# A helical minibinder against an ABC transporter ATPase

A tyrosine on one helix of the target lies between an aspartate and a run of mostly nonpolar residues, offering a binder an aromatic surface with a charge beside it. The target is the ATPase component of an ABC-type multidrug transport system from Micrococcales, or possibly one domain of it.

Target sequence: MTILHVAGLRTRVGSFELGPIDVSIERGDFVSLIGPNGSGKSTLITALLGLNSRVVAGTVRLFGESAFPRPRSVFSRVAYVTDSPRDVLGEFTAEEYWDYCRLAFESARGTVINGWEERADAYARMLDFPARTRRPLSALSLGTARKAQIIAALLPAPEFVVLDEPFIGLDFLASRSFEALLMSLREQQVTVLASSHDLDLAARVASRVIVLRGGRMVLDSPVSSFGEGVESAVTAALSDDRAPESER

Starting binder, 66 residues: NTERLKQLAADMPEVFAEGEAKFPEIKAMAYYGVITKEQAEAKREELNQELRDFQHDLMEALRESQ

Backbone model:
């Protein structure tokens, strides 16, 4: 079953253009979106979420409904974790932030969300999140604040999880813990789109790889189609940027 | 107070999603020369302050409802 359907999507910022992008994400897919800085990863992510004001053409459908304009009922089923969470969350303690998320999602759904405390405990253990912190997120390490943000996104049990550069700010041990959490989501058939520079993420976690280069999708394939060669395939797709001048 | 908390809590996910999505747009505008680096920093600070103000409103409403 298709969760996300994108047809002819284009954005424009100055001289940079994203697209046209055509892509579908199926329920249970774990998609790694790979590309260098400036390739359009965050632009594509915000466009897929109906949050990008620079879209000039195309359609985006989530759960069979248009993302433009952005329908609240659709997006209450989606988690979005940005690459800059700390500045926005800085005044909350983690517990206050999670409490507000609960109030928001219970209000939006018109019902009690079961399993909230159990999921909070489980995710905190998986990420080695420090118990009983009473400090604002701005007083915590970047990695700890990041963990609080990731936990907040997963607590409502979303059907689709969108992560923009989720490993940024995590030390080695935190990154390994988060990778284990991502593998758990994949095993549960949770649909995930995660952007990254890291080819190792594509090899270890994803079921499908999309590569962006210069605003264009230059690869979109199941990881299984590469056999042992996913890193070689990604490298080759990125290496076409060695053309001697701007794309003709 | 309870109605205010209910409305602010219901708006929270969209306010933060919309606000946070503007940071990549500001970054792209600076990267491609649509705005200067100084203009981008000013826009980021304004946006951060707007989101902090909403956060403060939520915290205040929660305290008043208790």

Every structure and binding outcome here is a computational prediction, not a measurement.

The binder begins with its first helix running past target Leu103, Arg72, Leu51 and Val13, and its second against target Val88, Glu91, Phe92 and Tyr100. Each step makes substitutions in the parent sequence, meaning the best binder so far, and is judged against it.

## The second helix along the target's Val88 and Phe92

Step 1, L58R, is predicted to weaken binding. Binder Leu58 rests against the rings of target Phe92 and Tyr100, whereas arginine finds no lasting partner and the binder adopts a different pose. A flexible, charged side chain is probably a poor replacement for leucine on this aromatic patch. Leu58 stays.

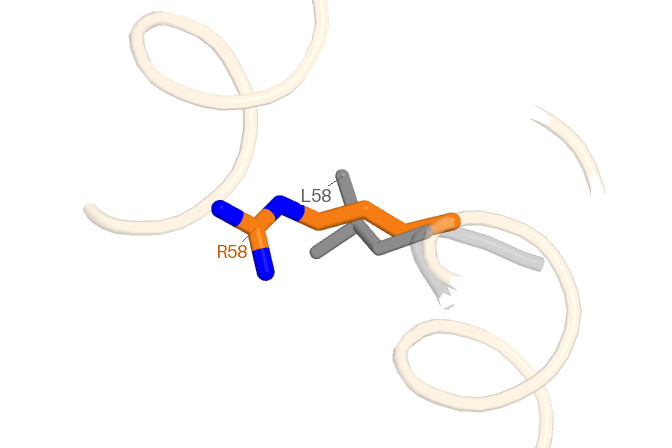
L58R with the old binder laid onto the new pose, the old side chain gray and the new one orange; target residues, blue in close-ups, are too distant to appear here. The close-ups each come from a single predicted structure, whose polar contacts are dashed; the discussion ignores those that don't recur across predictions.

In step 2, L51T+R52L, the modelled interface deteriorates severely. In the parent sequence, Leu51 covers target Val88 and Arg52 only grazes target Asp87 and Glu91. The variant cannot be placed reliably on the target. Losing either nonpolar bulk or a positive charge near the acids could matter, but the two effects are not separated. Neither substitution is kept.

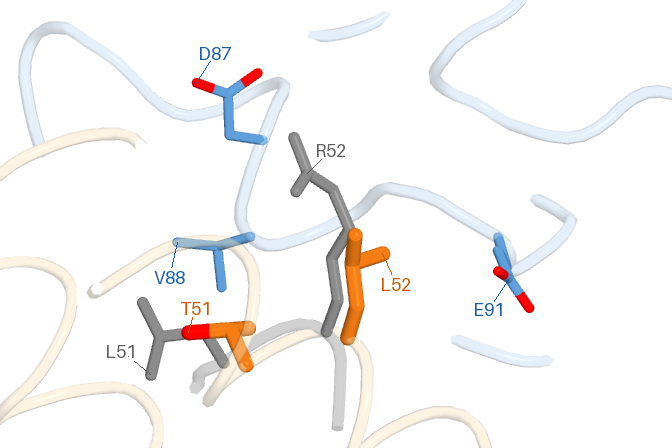
L51T+R52L with target Asp87, Val88 and Glu91.

Step 3, Q55Y, is predicted to be harmless but brings no clear gain. Binder Gln55 hydrogen-bonds to the backbone of target Val88 and touches Leu89 and Phe92. Tyrosine gives up that bond and lies against all three residues plus Tyr100. Elsewhere, binder Glu20 gains a hydrogen bond to target Thr82. The gains may offset the loss, and the parent sequence retains Gln55.

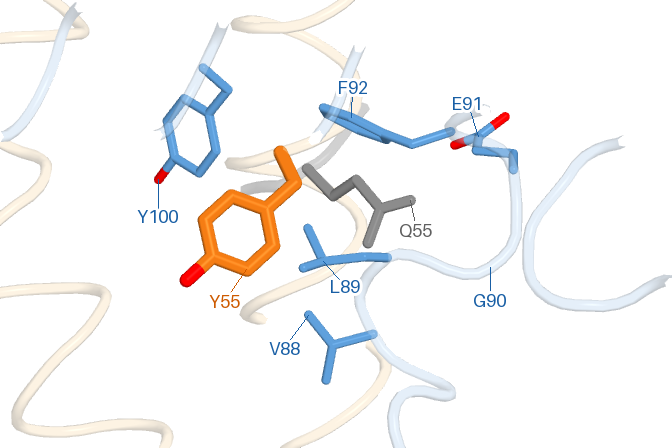
Q55Y among target Val88, Leu89, Phe92 and Tyr100.

## The target helix bearing Tyr100 and Leu103

Step 4, A9L, is predicted to strengthen binding. Both side chains, early in the binder's first helix, touch target Leu103, but leucine plausibly buries more of that nonpolar surface than a methyl group can. Binder Pro13 also picks up target Phe105, while binder Leu58 loses touch with Tyr100. A9L is carried forward.

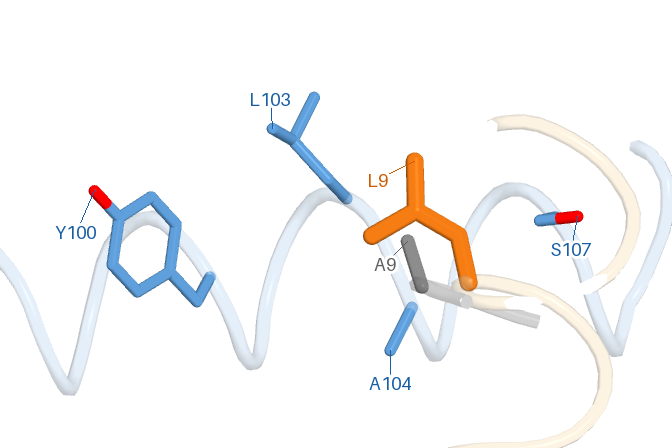
A9L beside target Tyr100, Leu103, Ala104 and Ser107.

With L9Y in step 5, the modelled interface deteriorates. Tyrosine still meets target Leu103, and binder Phe23 gains a contact with target Ser84, so the contacts alone do not explain the result. Across the three residues tried here, a medium aliphatic side chain seems to fit better than either a methyl group or a rigid ring. Leu9 remains.

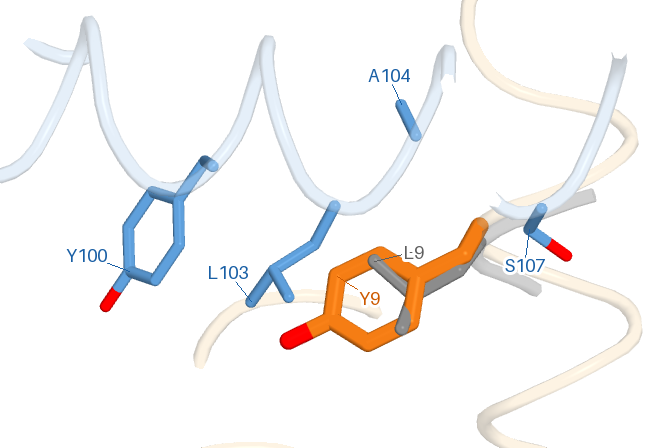
L9Y beside target Tyr100, Leu103, Ala104 and Ser107.

Step 6, L62K, is predicted to be helpful. Leu62, near the end of the binder's second helix, leans on target Tyr100. Lysine preserves that contact and adds a salt bridge to the neighbouring Asp99. It likely suits this spot because its hydrocarbon stem can cover the ring while its amine reaches the acid. Binder Leu58 also regains Tyr100, although binder Pro13 leaves Phe105. L62K joins the parent sequence.

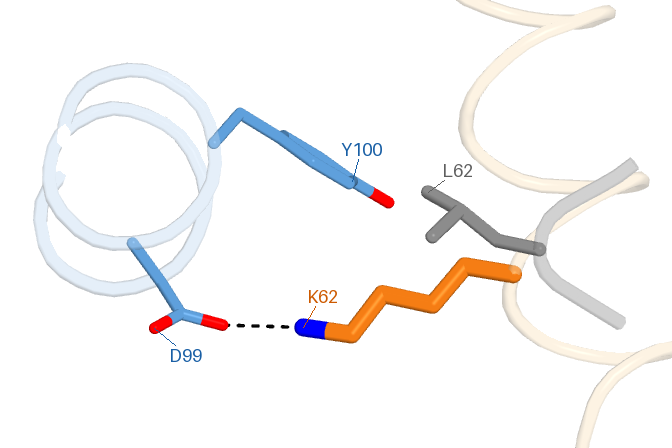
L62K with target Asp99 and Tyr100.

## Around the target's Asp87

The modelled interface improves in step 7, with N48R. Asn48 on the binder's second helix already touches target Asp87, and arginine adds a salt bridge to that contact. Pairing the acid with a positive charge appears to outweigh a lost contact between binder Pro24 and target Ser42. Arg48 is kept.

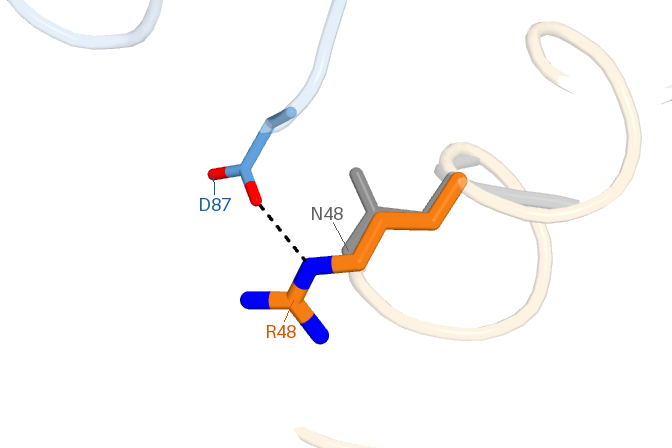
N48R next to target Asp87.

Step 8, F23A+L58P, is predicted to be very harmful. Beforehand, binder Phe23 lies across target Ser84, Asp87 and Val88, and binder Leu58 meets Tyr100. Afterwards, no dependable bound arrangement emerges. Alanine removes a broad ring, and proline, which lacks a backbone amide hydrogen, may disrupt the second helix. Either could be responsible, and both are dropped.

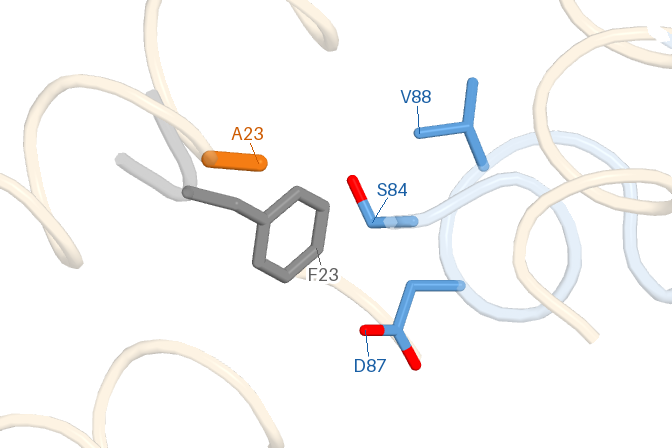
F23A, with the variant laid onto the earlier design's pose, near target Ser84, Asp87 and Val88.

## From the binder's amino terminus along its first helix

Step 9, N1M, leaves predicted binding essentially unchanged. Binder Asn1 has no persistent contact, and methionine only brushes target Leu103. A residue at the chain end is probably too mobile to make much use of added nonpolar surface. The parent sequence keeps Asn1.

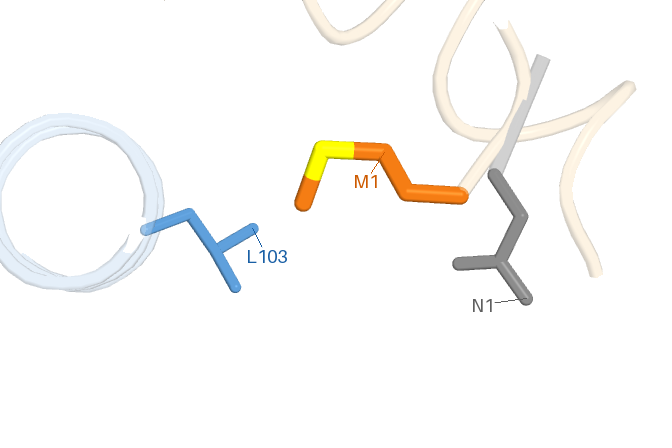
N1M near target Leu103.

For step 10, F16Y+E20V, the prediction is weaker binding. Binder Phe16 sits among target Val88, Leu89, Phe92 and Tyr97. Tyrosine forms a hydrogen bond to the backbone of target Tyr80 but loses Phe92 and Tyr97. Binder Val20 touches target Tyr80, Thr82 and Val88, just as Glu20 does. The hydroxyl may pull the ring away from its aromatic partners, or the branched valine may sit poorly in a helix. The pair is set aside.

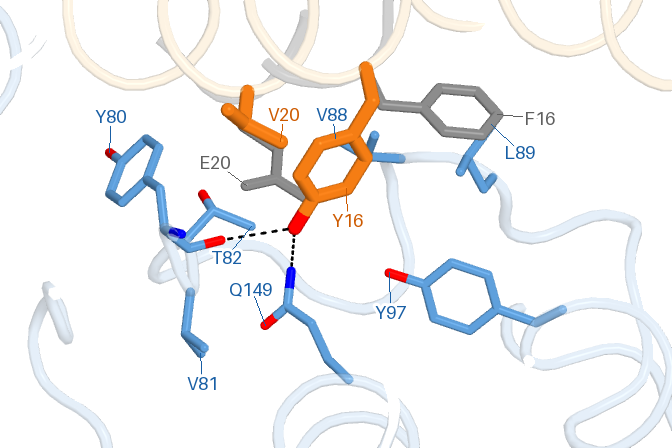
F16Y+E20V among target Tyr80, Thr82, Val88, Leu89 and Tyr97.

Step 11, Y31E, is predicted to be neutral. Binder Tyr31 lies against Gly38 in a target loop, which glutamate scarcely reaches, and binder Glu20 gains a hydrogen bond to target Thr82. The ring's contact therefore seems to contribute little, but with no improvement Tyr31 stays.

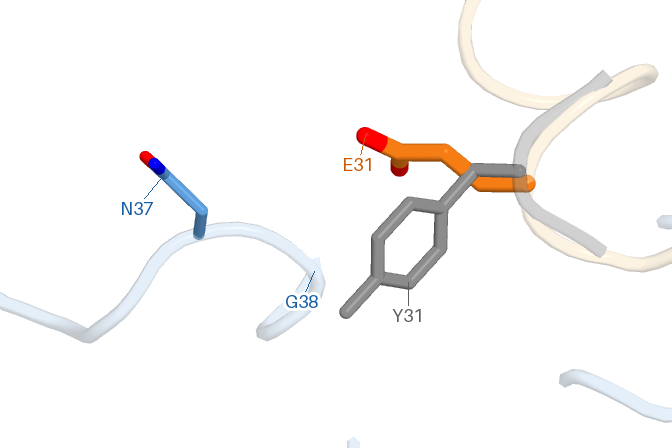
Y31E by target Asn37 and Gly38.

In step 12, A28L+L51H, the modelled interface deteriorates sharply. Binder Ala28 makes only a glancing contact with target Val13, yet Leu28 ends up against target Leu89, Tyr97, Tyr100 and Cys101 because the pose shifts. Binder His51 loses the hold that leucine has on Val88, and binder Phe16, Glu20 and Tyr31 each lose a partner. Both variants with a polar residue at position 51 fare very poorly, which suggests that leucine matters there, though each carries a second substitution. The parent sequence is unchanged.

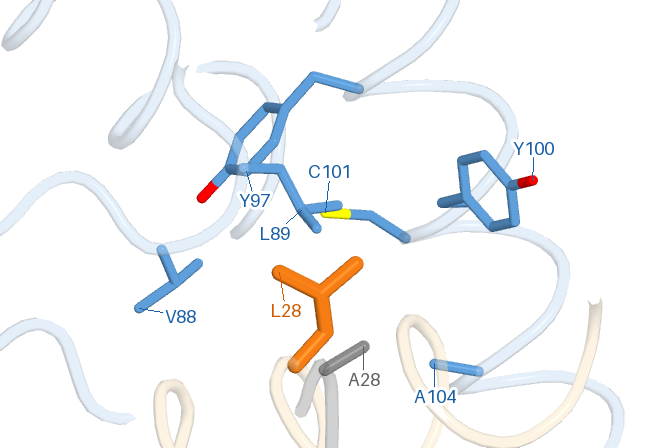
A28L, with the old binder laid onto the new pose, among target Leu89, Tyr97, Tyr100 and Cys101.

Step 13, E14L, is predicted to be harmful. Binder Glu14 forms a salt bridge with target Arg70, while leucine turns to target Arg72 and Phe75. Binder Gln55 also loses a hydrogen bond to the backbone of target Gly90. The new nonpolar contacts apparently do not repay the lost charge pair in this arginine-rich region, and Glu14 is retained.

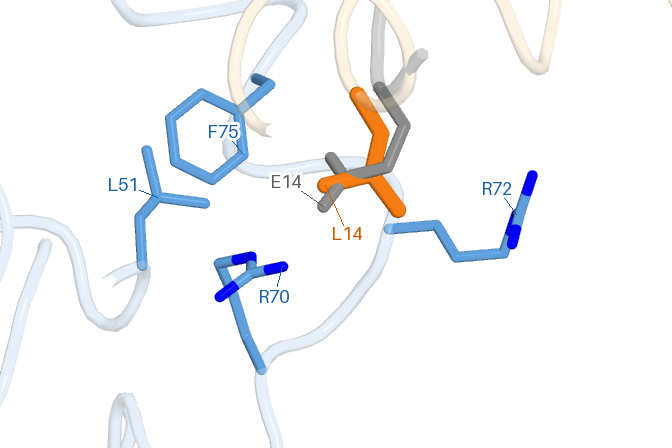
E14L with target Leu51, Arg70, Arg72 and Phe75.

Step 14, E20R+M29D, is predicted to strengthen binding. Binder Arg20 keeps the contacts with target Tyr80, Thr82 and Val88 and, being longer than glutamate, also hydrogen-bonds to target Tyr97 and Gln149. At binder position 29, a methionine that only skims target Val13 and Arg54 gives way to an aspartate that forms a salt bridge with Arg54. Binder Glu25 settles against that arginine too. Both substitutions add plausible polar interactions, so neither can be credited alone, and both are carried forward.

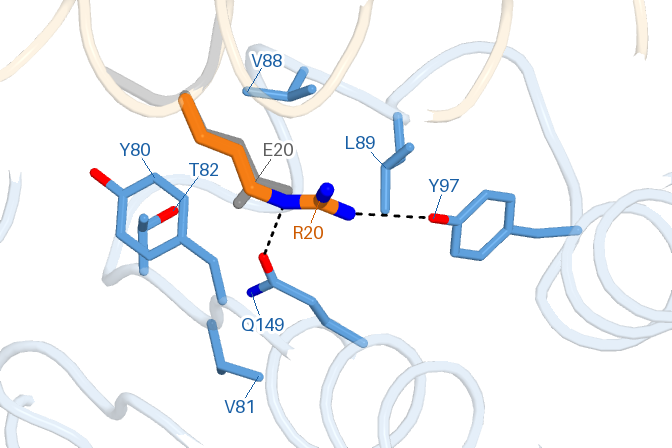
E20R among target Tyr80, Thr82, Val88, Tyr97 and Gln149.

## The target loop from Leu89 to Phe92 and its neighbours

Step 15 applies Q55Y to the current parent sequence and is predicted to weaken binding greatly. Binder Gln55 now hydrogen-bonds to the backbone of target Val88, Gly90 and Glu91. Tyrosine makes none of these bonds and rests on target Phe92 and Tyr100, while several contacts along the binder's first helix rearrange. The same substitution is neutral in step 3, where glutamine bonds only to Val88, so its cost probably depends on how fully the amide is engaged. Gln55 stays.

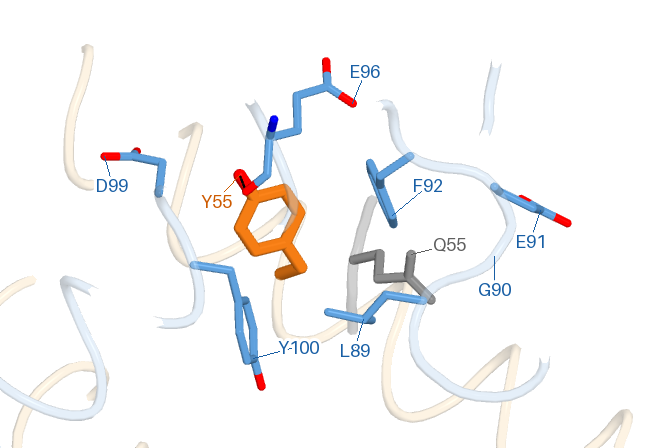
Q55Y beside target Leu89, Gly90, Glu91, Phe92 and Tyr100.

The modelled interface holds about level in step 16, with R52V. Either side chain touches target Glu91, and the arginine has no salt bridge to lose, which may explain the tolerance. Binder Glu25 and Arg48 lose some packing against target Arg54 and Asp87, respectively, at no evident cost. The result hints that losing the charge at position 52 is not the main problem in step 2. Arg52 remains.

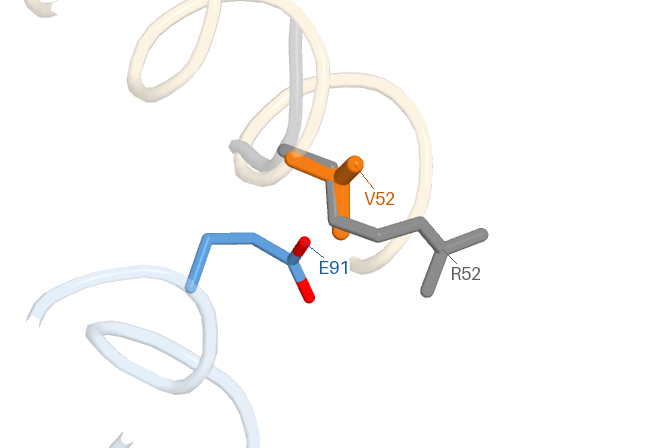
R52V next to target Glu91.

Step 17, F16Q+R20M, is predicted to be harmless, without being helpful. Binder Gln16 trades the ring's nonpolar contacts for a hydrogen bond to target Tyr97. Binder Met20 loses arginine's bonds to Tyr97 and Gln149, but extends its packing to target Val81, Pro85 and Gln149, and its backbone bonds to Thr82. Binder Met12 gains target Leu89 and Tyr97, while the salt bridge from binder Glu14 to Arg70 disappears. Positions 16 and 20 seem to exchange polar and nonpolar roles, with gains roughly balancing losses. The pair is not adopted.

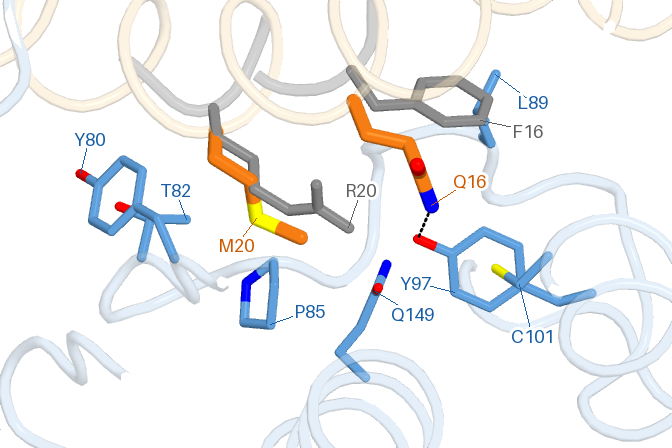
F16Q+R20M among target Tyr80, Thr82, Pro85, Tyr97 and Gln149.

With Q55R in step 18, the modelled interface deteriorates. Arginine stays against target Glu91 and Phe92 but loses Leu89 and glutamine's hydrogen bonds to the target backbone. It forms no salt bridge with Glu91 despite being next to it. As in step 15, the loop appears to favor the reach and geometry of an amide in this background, and Gln55 is kept.

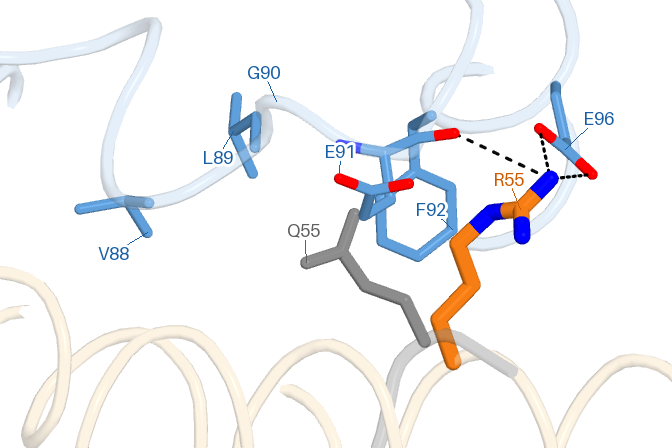
Q55R with target Val88, Leu89, Gly90, Glu91 and Phe92.

## The whole interface

The best design of the series carries A9L+E20R+M29D+N48R+L62K. It ranks far above the starting binder, and its interface is predicted with confidence.

Final sequence: NTERLKQLLADMPEVFAEGRAKFPEIKADAYYGVITKEQAEAKREELRQELRDFQHDLMEAKRESQ

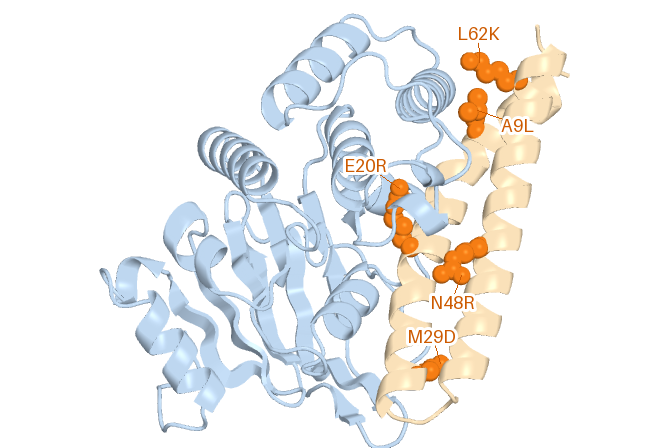
The whole final complex, with the target pale blue, the binder pale orange and the side chains that differ from the start as orange spheres.

The predictions favor a nonpolar centre on the binder: Leu9 against target Leu103, Phe23 and Leu51 over target Val88, and Leu58 on target Phe92 and Tyr100. Single substitutions support the leucines at 9 and 58, whereas the evidence for 23 and 51 comes only from pairs. Binder positions 16 and 20 do about equally well as phenylalanine with arginine or as glutamine with methionine, each combination providing packing and a hydrogen bond to target Tyr97. Position 55 is best left as a glutamine that can bond to the target's backbone.

Around that centre, the models favor complementary charges: binder Lys62 and Arg48 facing target Asp99 and Asp87, and binder Glu14 and probably Asp29 facing target Arg70 and Arg54. Binder positions 1, 31 and 52 tolerate the replacements tried. The predictions argue against tyrosine at 9, leucine in place of the acid at 14, arginine at 58, and tyrosine or arginine at 55 once glutamine is fully engaged. With less certainty, they also disfavor polar residues at 51, proline within the second helix, and tyrosine at 16 combined with valine at 20.